Q: What surface does this nanobody cover on its target, gamma-interferon-inducible lysosomal thiol reductase from Ditrysia?

The target sequence is: MKTLLIVCLIALSYGVLAKNKKADDNKVKIAVYYESLCPDSKKFITTQLAPVWRDFRGLVKVKMVPYGKSTHDKINGNWSFICHHGPDECYGNKIQACVLKDRSLLDTEKMEIVICLMGQASPDKSIDTCLNVVNKASESSKLKRCASGEQGDNLLASYGDKTDSVMRPLGFVPTIIINEVRNSHSTHMTSTYCKLL

The starting binder is: DVQLVESGGGLVQAGGSLRLSCAASGFTVSSYDVYWGRQAPGKGREWVSGIIAIFNLEAYAKSVKGRFTISRDNAKNTLYLQMNNLKPEDTALYYCARPGGGPGGNDYWGQGTQVTVSS

Structure prediction before any mutation:
């Protein structure tokens, strides 16, 4: 197994914490900016992130942002995507975006499905296998319709906007951003940016 | 074999401080995820604070953030919890733990050390 080396840099970010967002928790937020067919994304998520999330979900919040080095533009009123590993990655990103926004799934189920998908040889083709892991096979048709239609396009574009707000284009995949609030009364947070070497 | 031995608990008045220690053997504290949990009488276990090894990242439950500080001394293979501005609701049996890897996939836990905060 290839040893994963992570380099982290601290960047201080000034932000006024929104009352409603910060009422949710003061947990450390680990945001993972990734793409569905990237080998480094798959290895990080399955071998490093998954144990952390499973072991510390009472103390951390993990946010998954599928998009990576993709681009998106509106052409004739419709979203058009170019994904780093081709059209199959676009679908793989959309199916994961649809999972992450599915209100019929618990947050724990969403994370287990995404981790399962990223552990498959073909994440873009494995939604049924990974729905079975959480006993949610009944969601298959809804998720596939989402990933193939306007809903999935809108969700992926939204994740693209979030990714582009970090860096346009994203320099490293996966990019890991750790946001910390130093105490429960602070109005600013510290950001740490990490990448695999 | 993996062992975790907690110490430093006691009776303290509200507003006071305690420092808990967790001596680890059978593994290197710097190489594993480690955490403190607590259990109040008649209640379930609750996460307090942990160290995520891959990121060298400290995490805290909302109820203790800003009051408690987790740390470790790698030379002594010991995990610490500095508890300041203690409140009666902090009264609990405090455990250190290493997540995963135990028999049946369970965490390794110590026996715990009692902390009692009087008003």
């Amino acid at each position: 197994m290839k040893t994963l080396l992570i380099v982290c840099l601290i960047a201080l970010s000034y932000g006024v914490l929104a009352k409603n967002k910060k009422a949710d928790d003061n947990k450390v937020k680990i945001a993972v900016y990734y793409e569905s067919l990237c080998p480094d994304s798959k290895k990080f998520i399955t071998t490093q992130l998954a144990p952390v999330w499973r072991d510390f979900r009472g103390l951390v919040k993990v946010k998954m942002v599928p998009y990576g080095k993709s681009t998106h533009d509106k052409i004739n009123g419709n979203w058009s995507f170019i994904c780093h590993h081709g059209p199959d990655e676009c679908y793989g990103n959309k199916i994961q975006a649809c999972v992450l926004k599915d209100r019929s799934l618990l947050d724990t189920e969403k994370m287990e499905i995404v981790i399962c998908l990223m552990g498959q040889a073909s994440p873009d083709k494995s939604i049924d296998t990974c729905l079975n892991v959480v006993n949610k096979a009944s969601e298959s048709s809804k998720l596939k319709r989402c990933a193939s239609g306007e809903q999935g396009d809108n969700l992926l574009a939204s994740y693209g906007d979030k990714t582009d707000s970090v860096m346009r284009p994203l320099g490293f995949v996966p990019t890991i951003i750790i946001n910390e609030v130093r105490n429960s009364h602070s109005t600013h947070m510290t950001s740490t940016y990490c990448k695999l070497l | 074999d993996v062992q975790l031995v907690e110490s430093g608990g006691g009776l303290v008045q509200a507003g006071g401080s305690l420092r808990l220690s967790c001596a680890a053997s059978g593994f290197t504290v710097s190489s594993y995820d480690v955490y403190w949990g607590r259990q109040a009488p008649g209640k379930g276990r609750e996460w307090v604070s942990g160290i995520i090894a891959i990121f060298n990242l400290e995490a805290y439950a909302k109820s203790v953030k800003g009051r408690f500080t987790i740390s470790r001394d790698n030379a002594k293979n010991t995990l610490y919890l500095q508890m300041n501005n203690l409140k009666p609701e902090d009264t609990a049996l405090y455990y250190c733990a290493r997540p995963g890897g135990g028999p049946g996939g369970n965490d390794y836990w110590g026996q715990g050390t009692q902390v009692t905060v009087s008003s």

A: It covers a largely hydrophobic patch of helices, strands and loops. The binder's CDR2 lies against target residues including V28, I30, F44, V52 and I178, while several binder side chains gather around the target's F56 and its acidic neighbour D55. Numbering is sequential along each chain and follows no antibody scheme. All structures and outcomes here are computed predictions, judged at the interface, rather than measurements. Each trial is compared with the template, the best design so far.

Q: What happens with D33M and I52L in the binder?

A: The pair scores far below the template. D33 in CDR1 and I52 in CDR2 both rest on the target's F56, with I52 also reaching V52. The variant cannot be placed reliably, so its contacts are unknown, and neither change can be blamed alone.

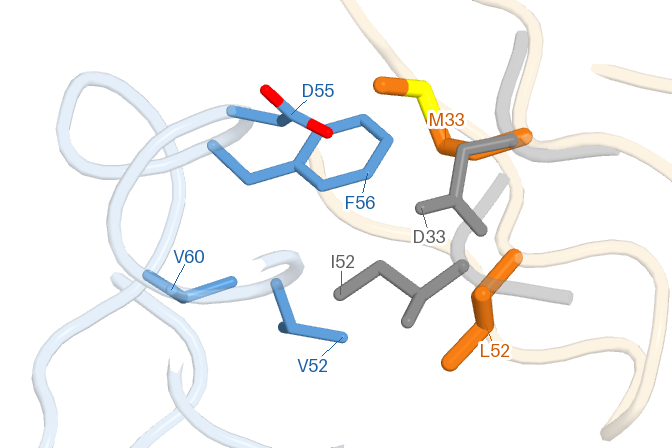
I52L and D33M are overlaid on the template's pose, with old side chains gray, new ones orange and target V52, D55, F56 and V60 blue. Each close-up shows one of several predicted models, with close polar atoms joined by dashes; the text counts only contacts that most of the models share.

Q: How about F55V with P99D?

A: This scores far below the template too. The binder's F55 contacts target I30, F44, I176, I178 and C194, and P99 in CDR3 lies against D55 and F56. No dependable arrangement emerges. Valine may underfill the hydrophobic patch, or the new aspartate may repel the target's D55.

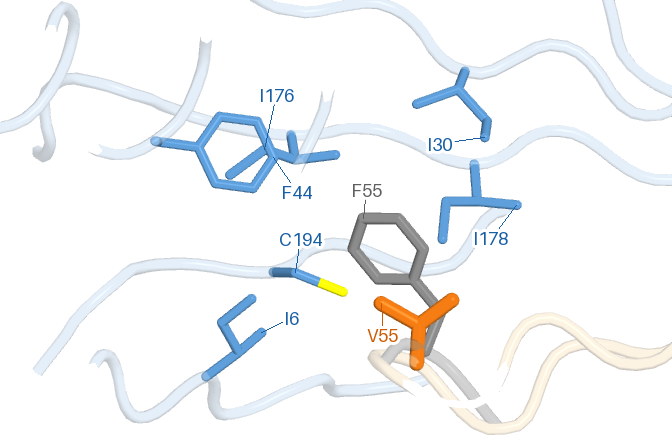
F55V is overlaid on the template's pose near target I30, F44, I176, I178 and C194.

Q: And G50V with F55I?

A: The result is far below the template. G50 in CDR2 only grazes the target's F56 and L59, and the new contacts are uncertain. Valine adds bulk where there may be little room, while isoleucine gives up the broad ring at binder position 55. Either could matter.

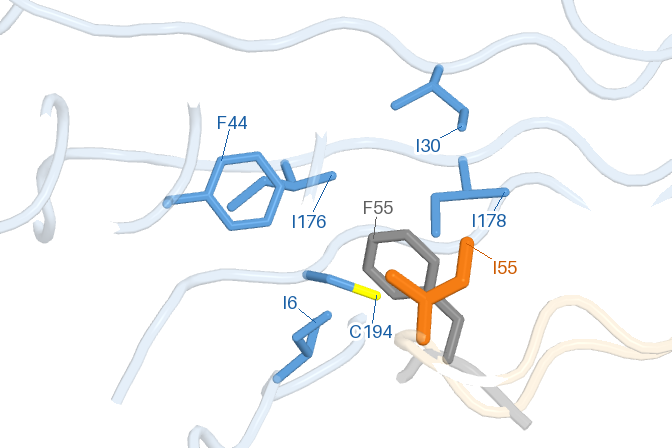
F55I appears among target I30, F44, I176, I178 and C194.

Q: What does G50I do alone?

A: It scores far below the template, with no trustworthy placement. Although glycine hardly meets the target's F56 and L59, its lack of a side chain may let the two surfaces approach closely. Light contact need not mean spare room.

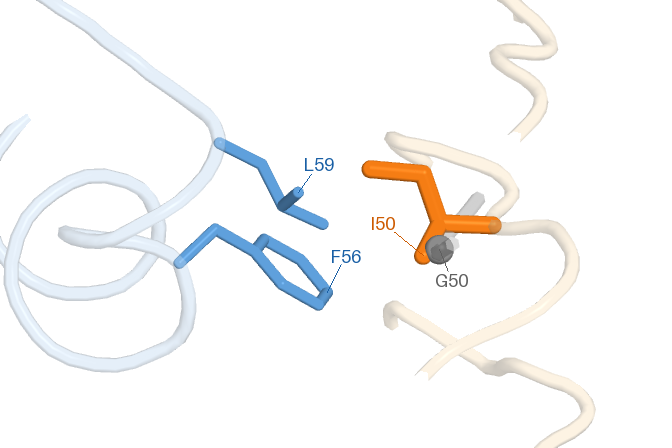
G50I is shown beside target F56 and L59.

Q: What about D33W?

A: Tryptophan lands far below the template. It removes a negative charge close to the target's D55, yet the complex becomes too uncertain to read. The large ring may not fit where aspartate meets the target's F56.

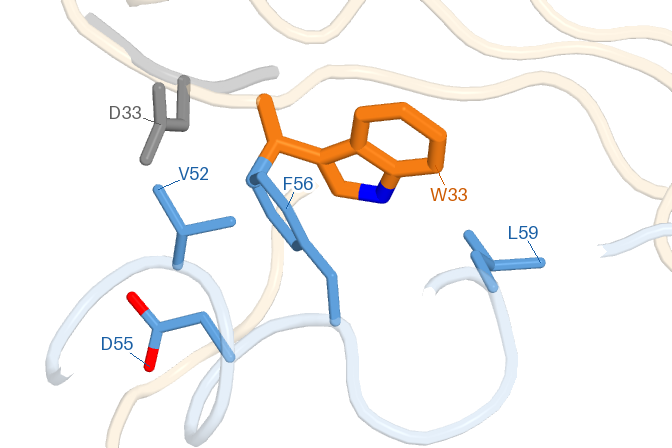
D33W is drawn with target V52, D55, F56 and L59.

Q: How do I51L and I54P fare?

A: Together they score far below the template. In CDR2, I51 just brushes the target's F56, whereas I54 lies against I6 and Q48. Proline restricts the backbone and could distort this loop, but there is no reliable structure to confirm that, and I51L may contribute.

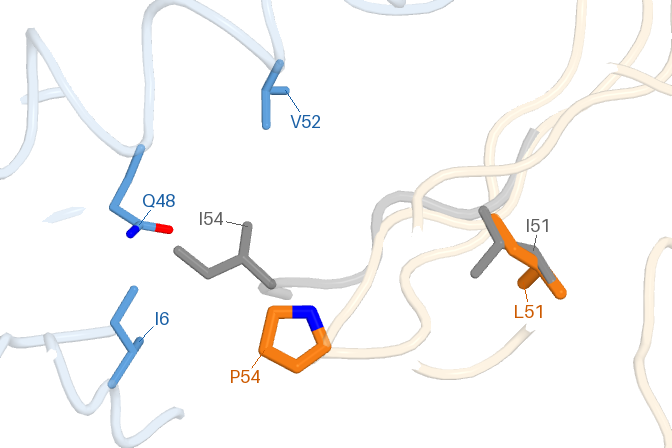
I54P and I51L are overlaid on the template's pose with target I6, Q48 and V52.

Q: What comes of I52Y?

A: That trial falls far below the template. The binder's isoleucine fits against target V52 and F56, while the tyrosine variant has no convincing placement. This spot seems to suit a compact, branched hydrophobic side chain.

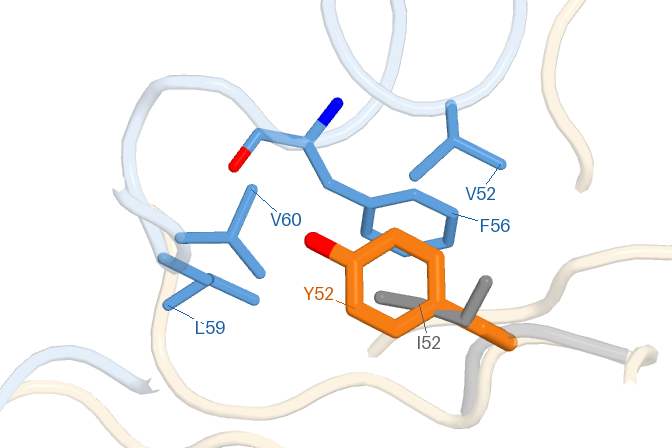
I52Y is overlaid on the template's pose near target V52, F56, L59 and V60.

Q: And L57Y with A59Y?

A: They score far below the template. In CDR2, L57 touches the target's V28, I30, I178 and E180, and A59 touches its L59. Two added rings might crowd this stretch, though where they would sit is unresolved.

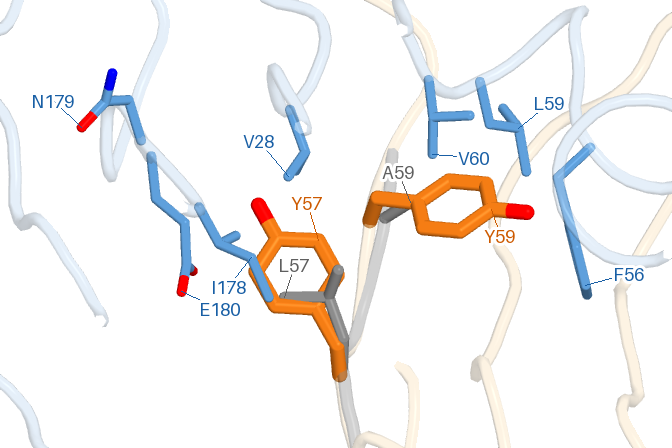
L57Y and A59Y are overlaid on the template's pose with target V28, L59, I178 and E180.

Q: What about I54D with A59F?

A: Again the variant is far below the template, and its contacts cannot be trusted. Aspartate puts a charge where isoleucine meets the target's I6 and Q48, and phenylalanine demands more room than alanine beside the target's L59. The trial cannot separate these possible costs.

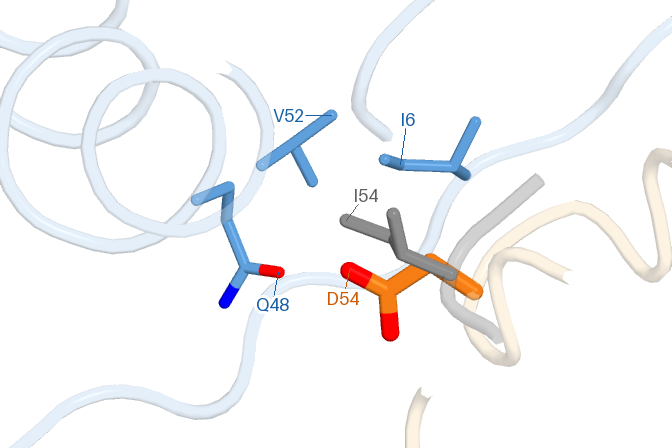
I54D is overlaid on the template's pose beside target I6, Q48 and V52.

Q: How does D33M do when paired with I52W?

A: It scores far below the template. Both changes replace side chains resting on the target's F56, and no credible complex results. Tryptophan may be too bulky here, but methionine's own effect remains unknown.

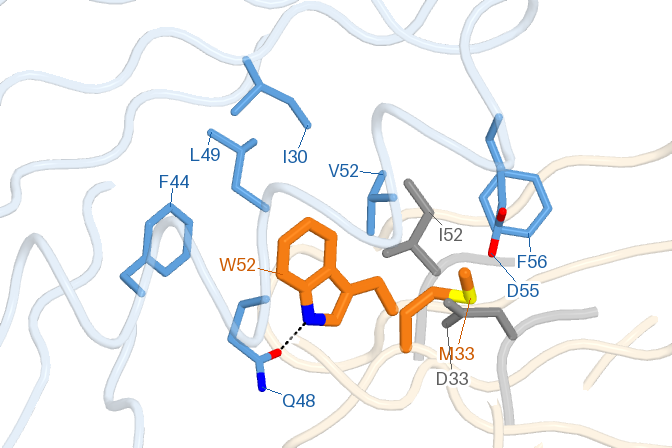
I52W and D33M appear with target residues including F44, V52, D55 and F56.

Q: What happens with D33N?

A: It scores above the template and is carried forward. Asparagine keeps the contact with the target's F56 and is about the size of aspartate, but carries no charge beside D55. Relief of that repulsion is the likely benefit. Elsewhere, binder K62 gains contact with target N26, L57 loses target E180, and K65 loses both target R182 and a hydrogen bond to the N26 backbone.

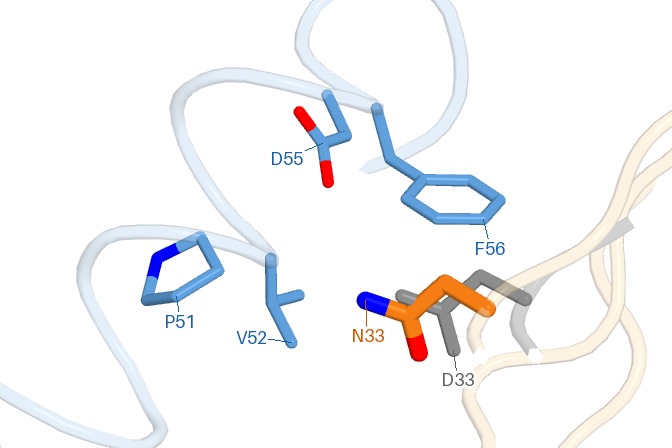
D33N is shown near target P51, V52, D55 and F56.

Q: On that template, what do N33R and I54V do?

A: They score below it. Arginine keeps the target's F56, reaches P51 and V52, and forms a salt bridge with D55, while binder Y35 gains contact with F56. However, valine retains target I6 and Q48 without reaching F44, and binder F55 loses C194. Lost hydrophobic contact or arginine's bulk may outweigh the salt bridge.

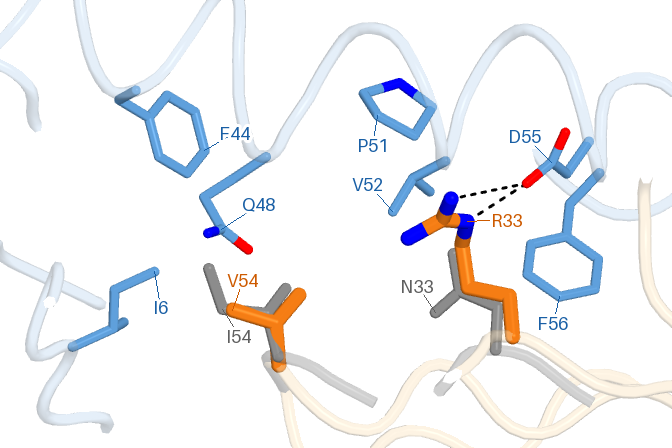
N33R and I54V are drawn with target I6, F44, Q48, D55 and F56.

Q: And N33V?

A: Valine scores far below the template. Asparagine's contact with the target's F56 gives way to an unresolved interface. Since valine is similar in size, polarity or shape probably matters this close to the target's D55.

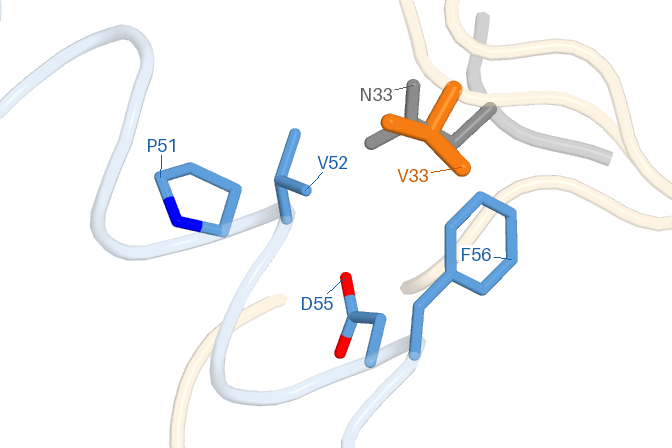
N33V appears beside target P51, V52, D55 and F56.

Q: What about L57I with N106K?

A: This pair comes in above the template, and both changes are kept. Isoleucine touches the target's V28 and I178, as leucine does, and neither residue at 106 in CDR3 has a consistent target contact. Hydrogen bonds appear elsewhere, from binder K65 to the target's N26 backbone and from the binder's G101 backbone to D55. They may help, but the contacts do not reveal which change is responsible.

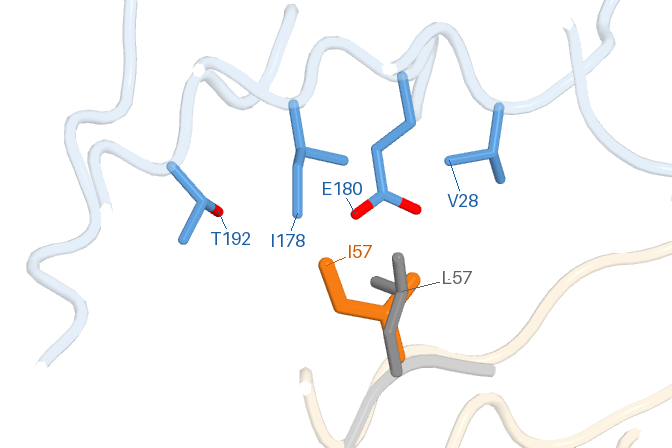
L57I is shown with target V28, I178, E180 and T192.

Q: How does P99F fare?

A: It scores below the template. Proline touches the target's D55, and phenylalanine reaches F56 as well, but the hydrogen bond from the binder's G101 backbone to D55 disappears. The ring may shift CDR3 enough to cost more than the extra contact provides.

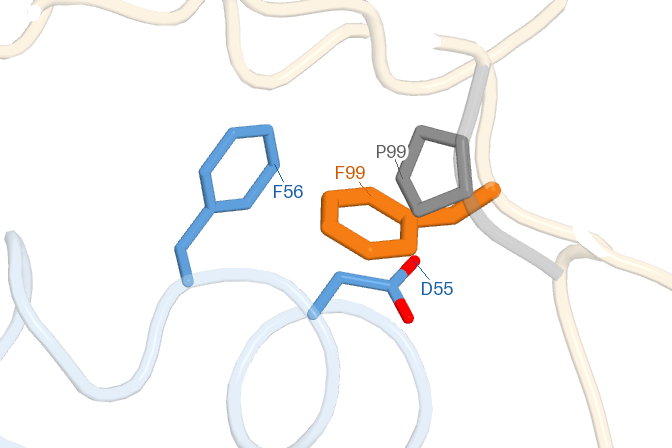
P99F is drawn beside target D55 and F56.

Q: What comes of I57K with G101F?

A: The variant drops far below the template. Lysine keeps the target's I178, forms a salt bridge with E180 and hydrogen-bonds to T192, but gives up V28. At binder position 101, a backbone hydrogen bond to the target's D55 is traded for contact with M1. The new polar contacts apparently fail to offset one or both losses.

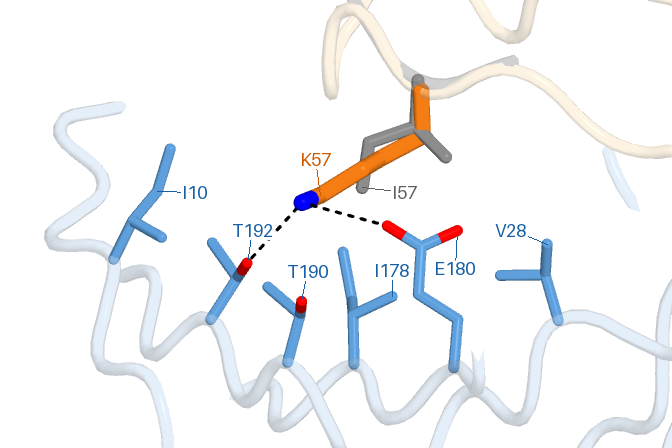
I57K appears with target V28, I178, E180 and T192.

Q: And F55W with P99G?

A: These score above the template and both join it. Tryptophan keeps the target's F44 and I178, exchanging I176 and C194 for I30 and V52. Glycine scarcely meets the target's D55, but binder N33 now touches that residue and the G100 backbone hydrogen-bonds to it, perhaps because the loop is more flexible. Against that, binder D107 brings its negative charge near D55, I54 loses target I6, and K65 loses its bond to target N26. Neither change can take sole credit.

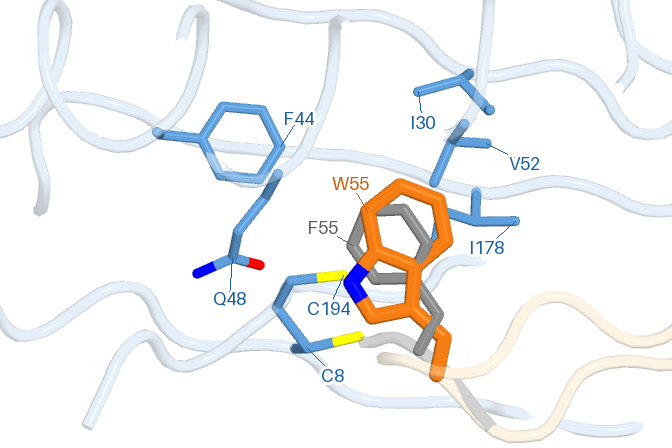
F55W is shown among target I30, F44, V52, I178 and C194.

Q: What do I54V and W55F do?

A: They score about level with the template, which stays. Valine keeps the target's Q48 and swaps V52 for I6. Phenylalanine recovers the target's I176 and C194 in place of I30 and V52. Either ring seems acceptable, hinting that P99G matters in the preceding gain, though I54V clouds the comparison.

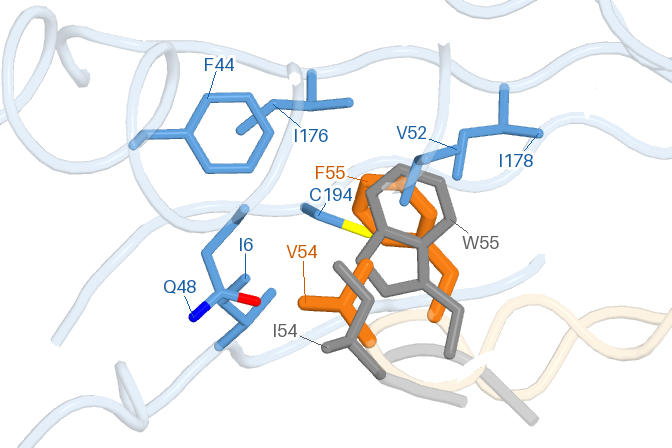
W55F and I54V are drawn with target I6, F44, Q48, V52, I176, I178 and C194.

Q: Which design is best overall?

A: The one carrying D33N, F55W, L57I, P99G and N106K. It scores far above the start, with moderate confidence in its predicted interface.

Its sequence is: DVQLVESGGGLVQAGGSLRLSCAASGFTVSSYNVYWGRQAPGKGREWVSGIIAIWNIEAYAKSVKGRFTISRDNAKNTLYLQMNNLKPEDTALYYCARGGGGPGGKDYWGQGTQVTVSS

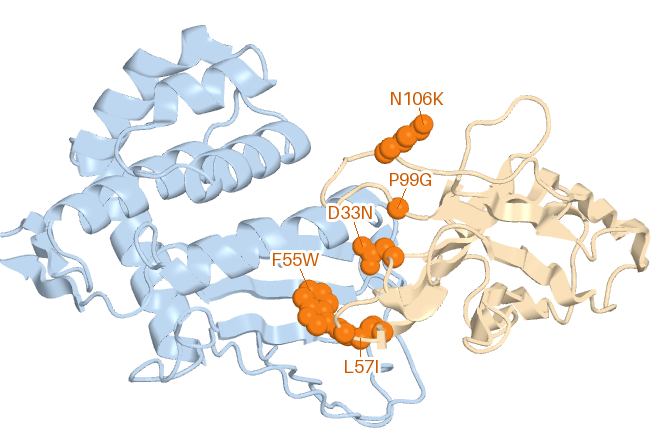
The whole complex shows the target in pale blue and the binder in pale orange, with side chains that differ from the start as orange spheres.

Q: What does this target want from a binder?

A: The predictions favor a closely fitted, hydrophobic CDR2. That means isoleucine at 52 against the target's V52 and F56, a branched aliphatic residue at 54 near Q48, an aromatic ring at 55 against F44 and I178, and an aliphatic residue at 57 against V28 and I178. The binder's Y35 and W47 add contacts with target F56 and L59, respectively.

Around the target's D55, they favor neutral hydrogen-bond partners: asparagine at binder position 33 and the backbone of a glycine-rich CDR3 at 99 to 101.

They disfavor isoleucine in place of the binder's G50, rings at 33, 52 or 99, and valine at 33. Keeping A59 small also looks prudent, though that evidence comes only from paired changes. A new salt bridge is no guarantee of better predicted binding when hydrophobic contacts are lost alongside it.